# An antibody Fv against the acidic tail and helices of a DNA-binding protein

The surface covered by the binder consisted of neighbouring helices and the short loop that ends the target chain. It combined aromatic and aliphatic side chains with a border rich in glutamate. The target was a DNA-binding protein from Eubacteriales, possibly a single domain of it, and the binder was an antibody Fv.

Target sequence: MSKSEKLPENIKPEMIGEKRYVRISEGARRYSVSPNTFRMMAAEAHAIIHVRRIVLIDTKMIDEYLEAFREE

Starting design: VH: QVQLVQSGAEVKKPGASVKVSCKASGYSLKFSVFSWVRQAPGQGIEWMGWINLLDGLTNYAQKVQGRVTMTTDRSTSTAYMDLRSLRSDDTAVYYCARAKAAYLFGELVIIPISVWGQGTTVTVSS VL: DVVMTQSPLSLPVTLGQPASISCRSSQSLLDSDGDNLLNWFQQRPGQSPRRLIYKASNRSSGVPDRFSGSGSGTDFTLKISRVEAEDVGFYYCMQNFQGRYTFGGGTKVEIK

Predicted structure:
Amino acid sequence: MSKSEKLPENIKPEMIGEKRYVRISEGARRYSVSPNTFRMMAAEAHAIIHVRRIVLIDTKMIDEYLEAFREE
Amino acid sequence: QVQLVQSGAEVKKPGASVKVSCKASGYSLKFSVFSWVRQAPGQGIEWMGWINLLDGLTNYAQKVQGRVTMTTDRSTSTAYMDLRSLRSDDTAVYYCARAKAAYLFGELVIIPISVWGQGTTVTVSS
Amino acid sequence: DVVMTQSPLSLPVTLGQPASISCRSSQSLLDSDGDNLLNWFQQRPGQSPRRLIYKASNRSSGVPDRFSGSGSGTDFTLKISRVEAEDVGFYYCMQNFQGRYTFGGGTKVEIK
Repeated sequence: MSKSEKLPENIKPEMIGEKRYVRISEGARRYSVSPNTFRMMAAEAHAIIHVRRIVLIDTKMIDEYLEAFREE
Repeated sequence: QVQLVQSGAEVKKPGASVKVSCKASGYSLKFSVFSWVRQAPGQGIEWMGWINLLDGLTNYAQKVQGRVTMTTDRSTSTAYMDLRSLRSDDTAVYYCARAKAAYLFGELVIIPISVWGQGTTVTVSS
Repeated sequence: DVVMTQSPLSLPVTLGQPASISCRSSQSLLDSDGDNLLNWFQQRPGQSPRRLIYKASNRSSGVPDRFSGSGSGTDFTLKISRVEAEDVGFYYCMQNFQGRYTFGGGTKVEIK
């Protein structure tokens, strides 16, 4: 029996963080790059996780990778 | 935010080796290149090389090629510089410096050095 | 490797007056993105170097606006618009073209 899908009153949607682990297509949309570019970024960031046949990208690793290019 | 602490002063005889360490602390150290430079008394700064923390790739200055080995320990975020066959003109203050660096489309992109260690005095005397 | 030639070697200045340091490279430092990969470092007496300017003209965080960099290709200049007592020390240009670094010979700035 499914329970109510309502969020508790004191938790708003923006308080629910974005997924840490995403598929390539999801990550490409979130980071505004092509899927091929995102795949390359994920490899270079060492962010790729294989769970059986599923490929997930750790976005914490993607964020750390992108910080390497930030100028002061 | 990022801090680099180097090992203590060394006194060596000609022909010996020295190994200087550089421990990094702070945020986002995974994507780092550690450069080593030296400054002889009353002289300018001379680049010796760098090592990429992530994959261990090195790039050595031609002047010290063959005498220097740079290594890292990723678990402690520590870089090492080993200089062999010491001569009196190797007497200098040795600095480590950290630059942010990561691969982009297969090329290593290095942001210019922004953080320096405190320096390690190495004296080579007979 | 790229050779960096810096002048003058010594620069005595009067407090409150401008100072100008020149740096010339043996080859162009302009990369494919249009950036000049030339940096300026300050080394105060007894201290480690710190970066003042990157990509020829961008001030690093916390660097006073009296410091400015200019130039392109092979000729670069660091200017201090009004020298203060804390600006005493050595100044070095450094290129990082293609991931290999070379430094200029340095310029000693001192108050006369």

Binder residues carry the label VH or VL, while unlabelled residues belong to the target. Numbering is sequential along each chain and follows no antibody scheme. All structures and outcomes came from computational prediction, and none was measured.

In the starting model, CDR-H3 lay across T37, M40, E44 and the stretch from Y65 to the last residue, E72. CDR-H1 sat beside A45, E64, Y65 and A68, and the light chain met the terminal glutamates. Each step applied its replacements to the best design so far and was judged against it.

## The heavy chain along the last helix

The first step, VH K100E, made the modelled interface deteriorate sharply. This CDR-H3 lysine had hydrogen-bonded to the backbone of E67 and R70 and rested against A68, whereas the glutamate variant could not be placed reliably on the target. The end of a helix exposes carbonyl oxygens that welcome a positive donor. Glutamate probably failed to satisfy them and was repelled by the acidic surroundings.

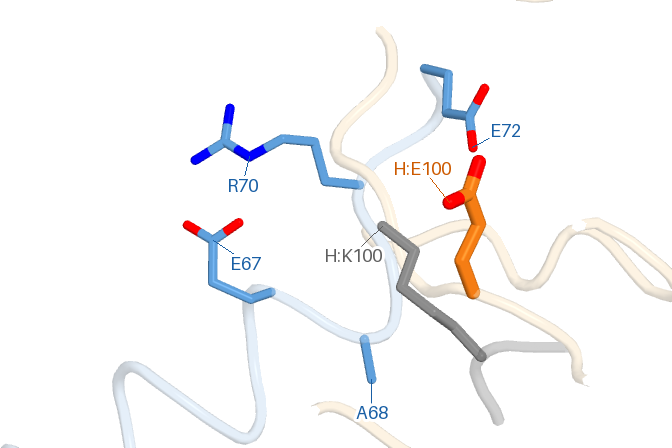
VH K100E, laid onto the earlier design's pose near E67, A68, R70 and E72, with the old side chain gray, the new one orange and target residues blue. Throughout, dashed lines are the polar contacts of just the one model drawn; some don't hold up in repeat predictions, and the text doesn't count them.

VH K100N + VL K55N scored far below the starting design. Besides the lysine at the helix end, this step removed a CDR-L2 lysine that had formed a salt bridge with E71, and the predicted complex became uncertain. Asparagine can donate hydrogen bonds, but it is short and uncharged. Lost reach or lost positive charge may have mattered, although the two replacements could not be judged separately.

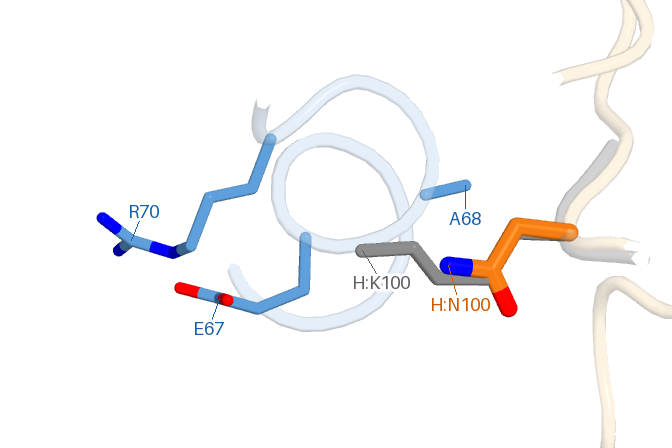
VH K100N with target residues E67, A68 and R70.

VH Y103F was expected to hurt binding. The tyrosine, in CDR-H3, had leaned on E44 and made a backbone hydrogen bond to Y65; with phenylalanine, no dependable binding geometry emerged. Only a hydroxyl had been removed, so the backbone bond offered no direct explanation. A wholly nonpolar ring may have been a poorer neighbour for the carboxylate of E44.

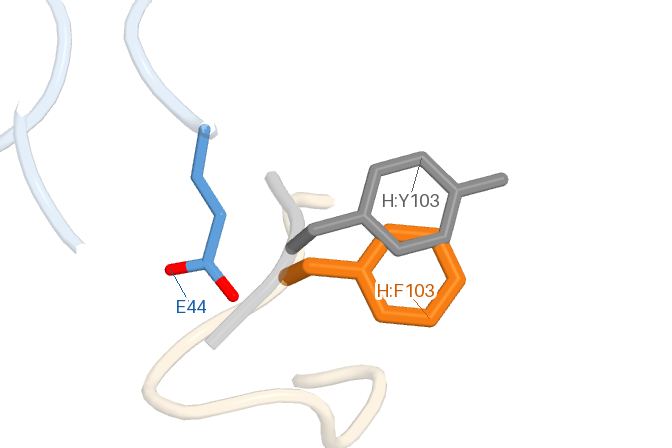
VH Y103F beside target residue E44.

With VH F31L, the modelled interface deteriorated greatly. The phenylalanine of CDR-H1 had covered A45, E64, Y65 and A68, bridging the helices, and the leucine variant had no trustworthy placement. Since leucine is also hydrophobic, the result suggested that this spot needed the breadth and flatness of a ring.

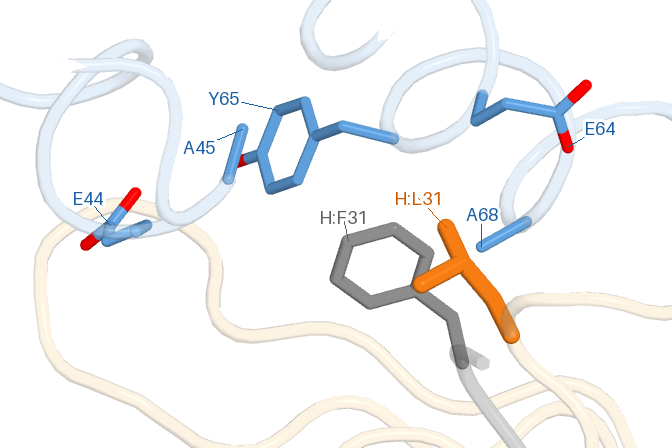
VH F31L among E44, A45, E64, Y65 and A68.

The pair VH K100Y + VH G106N scored far below the starting design, which remained the best so far. The original residues had hydrogen-bonded to the backbone of E67 and R70 and, through the glycine's backbone, to E44. The variant's position on the target was unresolved. Tyrosine lacks the lysine's charge, and asparagine may have restricted a turn that glycine allowed, but either replacement could have been responsible.

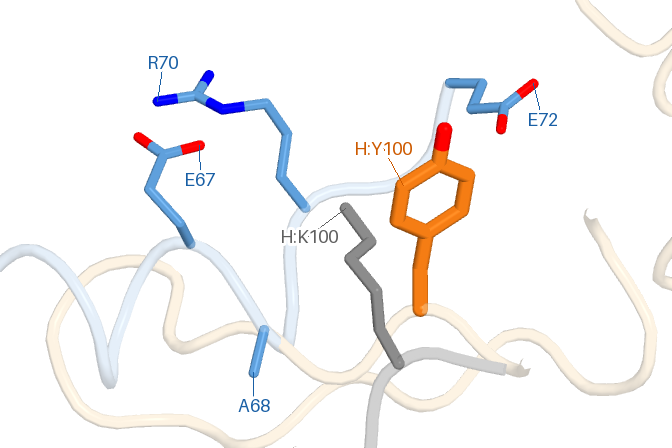
VH K100Y, laid onto the earlier design's pose, with E67, A68, R70 and E72.

VH F31Y + VH A99S improved the modelled interface, and both replacements were carried forward. The tyrosine stayed against E64, Y65 and A68 but no longer touched A45. VH position 99, in CDR-H3, had no consistent contact with the target as either alanine or serine. Elsewhere, VH K30 lost its hydrogen bond to the A45 backbone, VH L54 left H46, and VH F105 left T37.

These losses did not explain the gain. Tyrosine may have preserved the ring while better suiting a polar edge, or serine may have influenced the loop's shape; the step isolated neither.

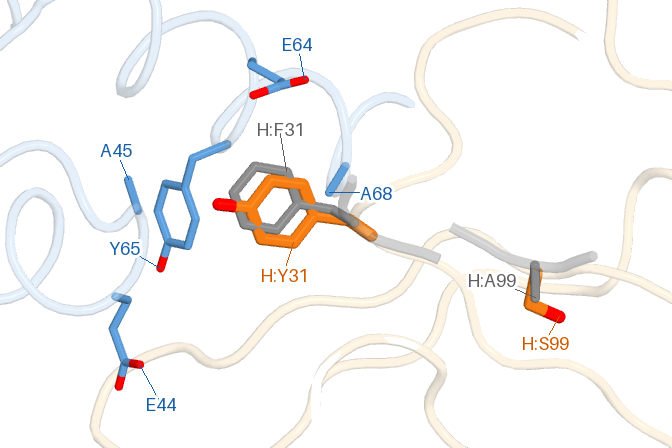
The step VH F31Y + VH A99S, with E44, A45, E64, Y65 and A68 drawn.

## Around the target's tail

VH I111L scored above the best design so far and was kept. In this CDR-H3 position, isoleucine and leucine both lay against F69 and E71. The differences appeared nearby, where VH R98 and VH K100 gained salt bridges with E72, and the lysine also settled against that residue. Moving the side-chain branch away from the backbone may have let the loop and the target's tail fit together more comfortably.

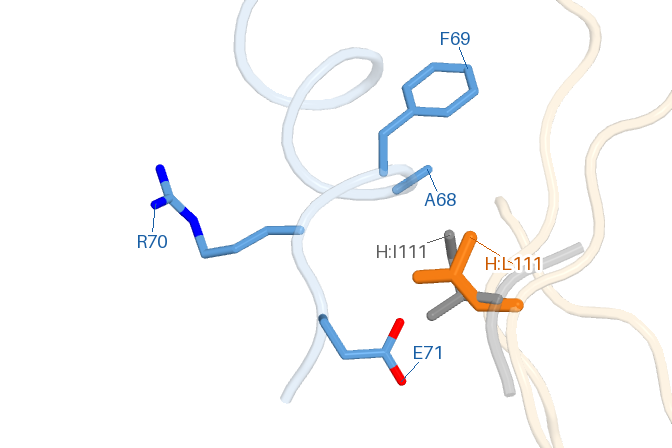
VH I111L near A68, F69, R70 and E71.

At the same position, VH L111E caused a large deterioration of the modelled interface. The glutamate gave up the leucine's contacts with F69 and E71 and only grazed A68. VH R98 and VH K100 lost their hold on E72, which instead formed a salt bridge with VL R51 and touched VL Y54. A negative charge beside an aromatic ring and an acidic tail was probably hard to accommodate.

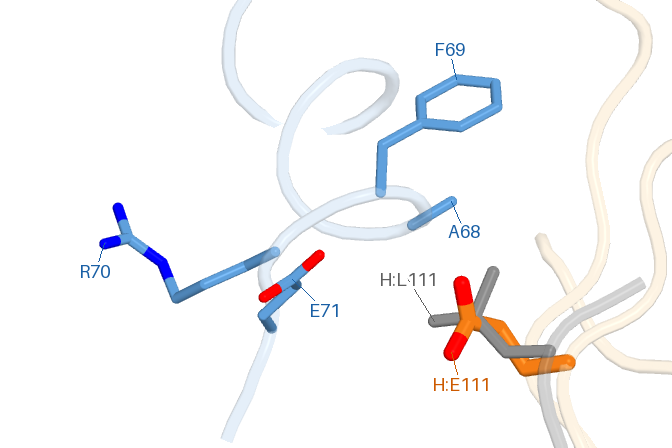
VH L111E with A68, F69, R70 and E71.

## The helical face and its borders

VH Y31H was expected to hurt binding relative to the best design so far. Histidine retained Y65 and A68 but lost the tyrosine's contact with E64. The salt bridge that neighbouring VH K30 had by then formed with E64 also disappeared. The smaller, more polar ring apparently covered this patch less well, so aromatic character alone seemed insufficient.

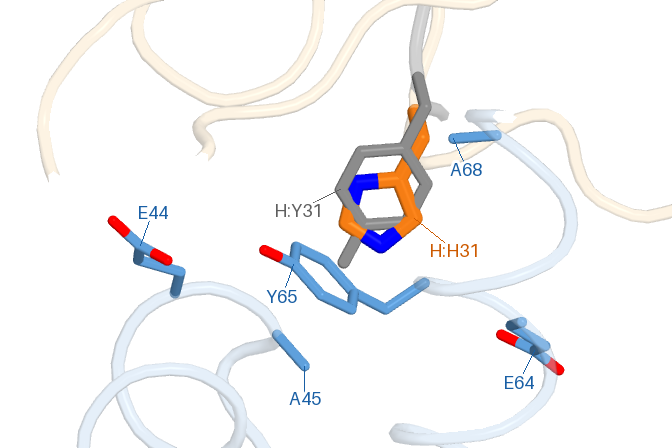
VH Y31H among E44, A45, E64, Y65 and A68.

With VH L104F, the modelled interface improved, and the replacement joined the best design so far. Leucine at this CDR-H3 position had touched F69, whereas phenylalanine reached both F69 and M40. Aromatic rings pair well with other rings and with methionine's polarizable sulfur. The broader nonpolar contact plausibly outweighed the accompanying loss of the backbone hydrogen bond from VH G106 to E44.

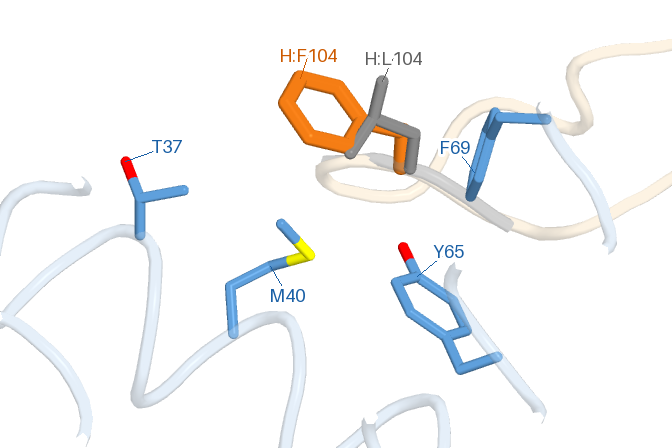
VH L104F with T37, M40, Y65 and F69.

VH A102E + VL Y54T scored far below that design. The CDR-H3 alanine had nestled against Y65 and F69, and the framework tyrosine had rested on E71. After the replacements, the prediction offered no reliable arrangement of the complex. Crowding a charged side chain against aromatic rings was a likely cost, but the smaller threonine may also have withdrawn support from the tail.

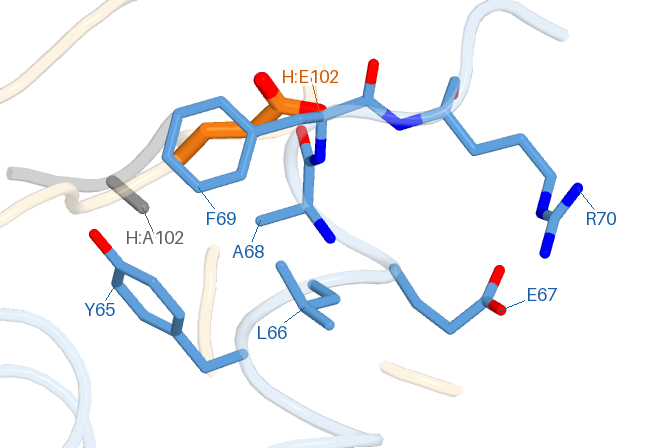
VH A102E, laid onto the earlier design's pose, beside Y65, L66, E67, A68, F69 and R70.

VH Y103H left the modelled interface about level, and the tyrosine was retained. Histidine reproduced both the contact with E44 and the backbone hydrogen bond to Y65. Read alongside the earlier phenylalanine variant, this suggested that the position suited a ring bearing a polar group, which tyrosine and histidine each supply.

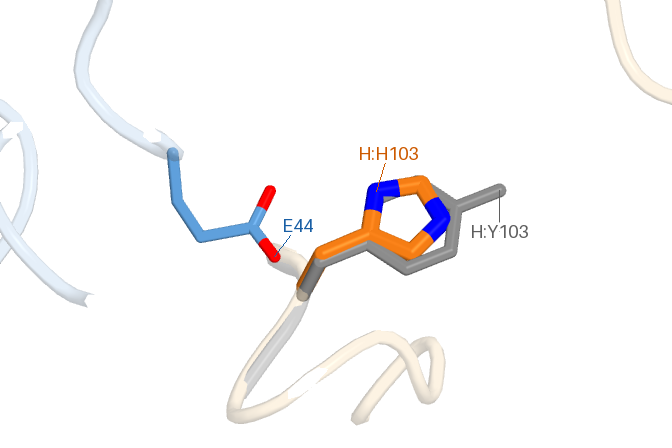
VH Y103H beside E44.

VH L111Q scored about the same as the best design so far and was not adopted. Glutamine merely brushed A68 and F69, where leucine had lain against F69 and E71. E72 also lost its salt bridge to VH R98, its close fit against VH K100 and its hydrogen bond to VH S114.

The contacts did not explain the unchanged outcome, which cautioned against crediting the earlier leucine gain to E72 alone. Because glutamine and glutamate are similar in shape, their contrast pointed to negative charge as the likely problem with glutamate.

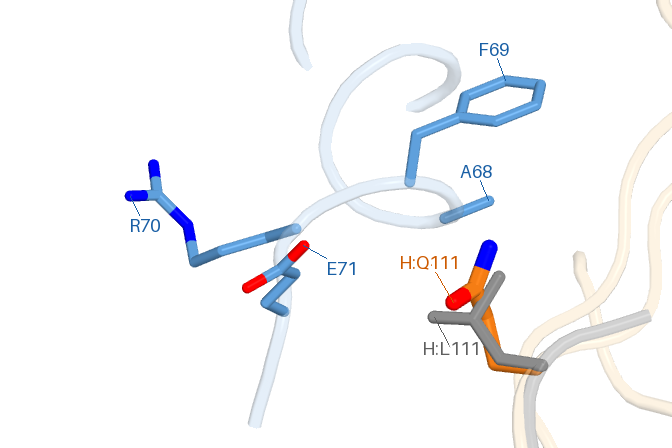
VH L111Q near A68, F69, R70 and E71.

The modelled interface deteriorated with VH Y31R + VH F105L. Arginine kept Y65 and A68 and added a hydrogen bond to the E44 backbone, but both it and VH K30 lost contact with E64. Leucine touched T37 and M40 as phenylalanine had, while adjacent VH F104 shifted from M40 to M41. The loss of either ring could have been costly. Adding positive charge near an acidic surface was evidently no guarantee of a gain.

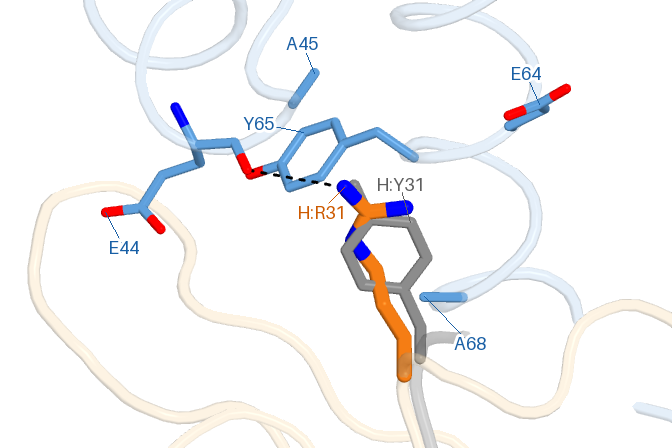
VH Y31R with E44, A45, E64, Y65 and A68.

VH Y31E + VH F104I was expected to hurt binding severely. The tyrosine had covered E64, Y65 and A68, and the phenylalanine had spanned M40 and F69; the variant could not be positioned with any certainty. Glutamate may have been repelled by E64, and isoleucine may have been too short to reach M40. Their separate effects remained unknown.

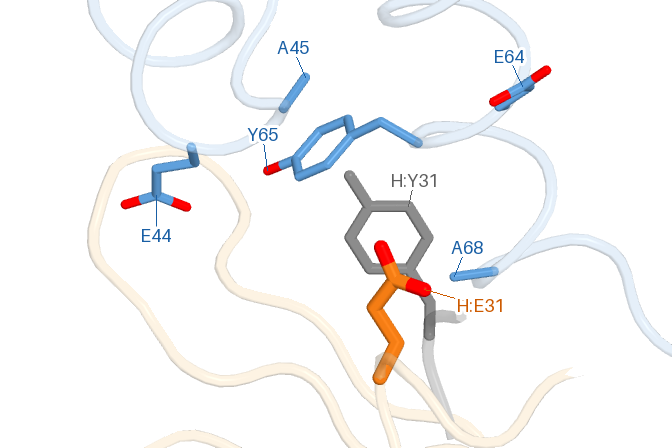
VH Y31E among E44, A45, E64, Y65 and A68.

## The complete interface

The best design overall carried VH F31Y + VH A99S + VH I111L + VH L104F, with VL unchanged. It scored far above the starting design, and its interface was predicted with confidence.

Final design: VH: QVQLVQSGAEVKKPGASVKVSCKASGYSLKYSVFSWVRQAPGQGIEWMGWINLLDGLTNYAQKVQGRVTMTTDRSTSTAYMDLRSLRSDDTAVYYCARSKAAYFFGELVILPISVWGQGTTVTVSS VL: DVVMTQSPLSLPVTLGQPASISCRSSQSLLDSDGDNLLNWFQQRPGQSPRRLIYKASNRSSGVPDRFSGSGSGTDFTLKISRVEAEDVGFYYCMQNFQGRYTFGGGTKVEIK

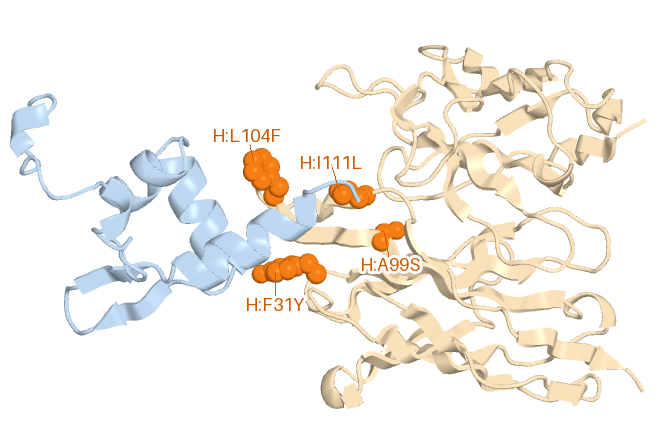
The whole final complex, with the target pale blue, the binder pale orange and side chains that differ from the start as orange spheres.

The predictions favored a nonpolar centre over M40, Y65 and F69. Phenylalanine suited VH 104, with VH A102, VH F105 and VH V109 supplying the surrounding contacts, although those neighbours were never varied alone. Leucine was preferred to isoleucine at VH 111, where neutral glutamine was also tolerated.

At the edges, the models favored a large aromatic ring at VH 31, tyrosine in the best design, and a ring with a polar group at VH 103. Every variant lacking the lysine at VH 100 fared much worse, consistent with a need for a long, positive donor at the helix end. VH K30, VH R98 and VL R51 paired with the bordering E64, E72 and E71, respectively.

The predictions argued against leucine or histidine at VH 31 and phenylalanine at VH 103. Above all, they disfavored added negative charge: glutamate was strongly penalized on its own at VH 100 and VH 111, and as part of paired replacements at VH 31 and VH 102.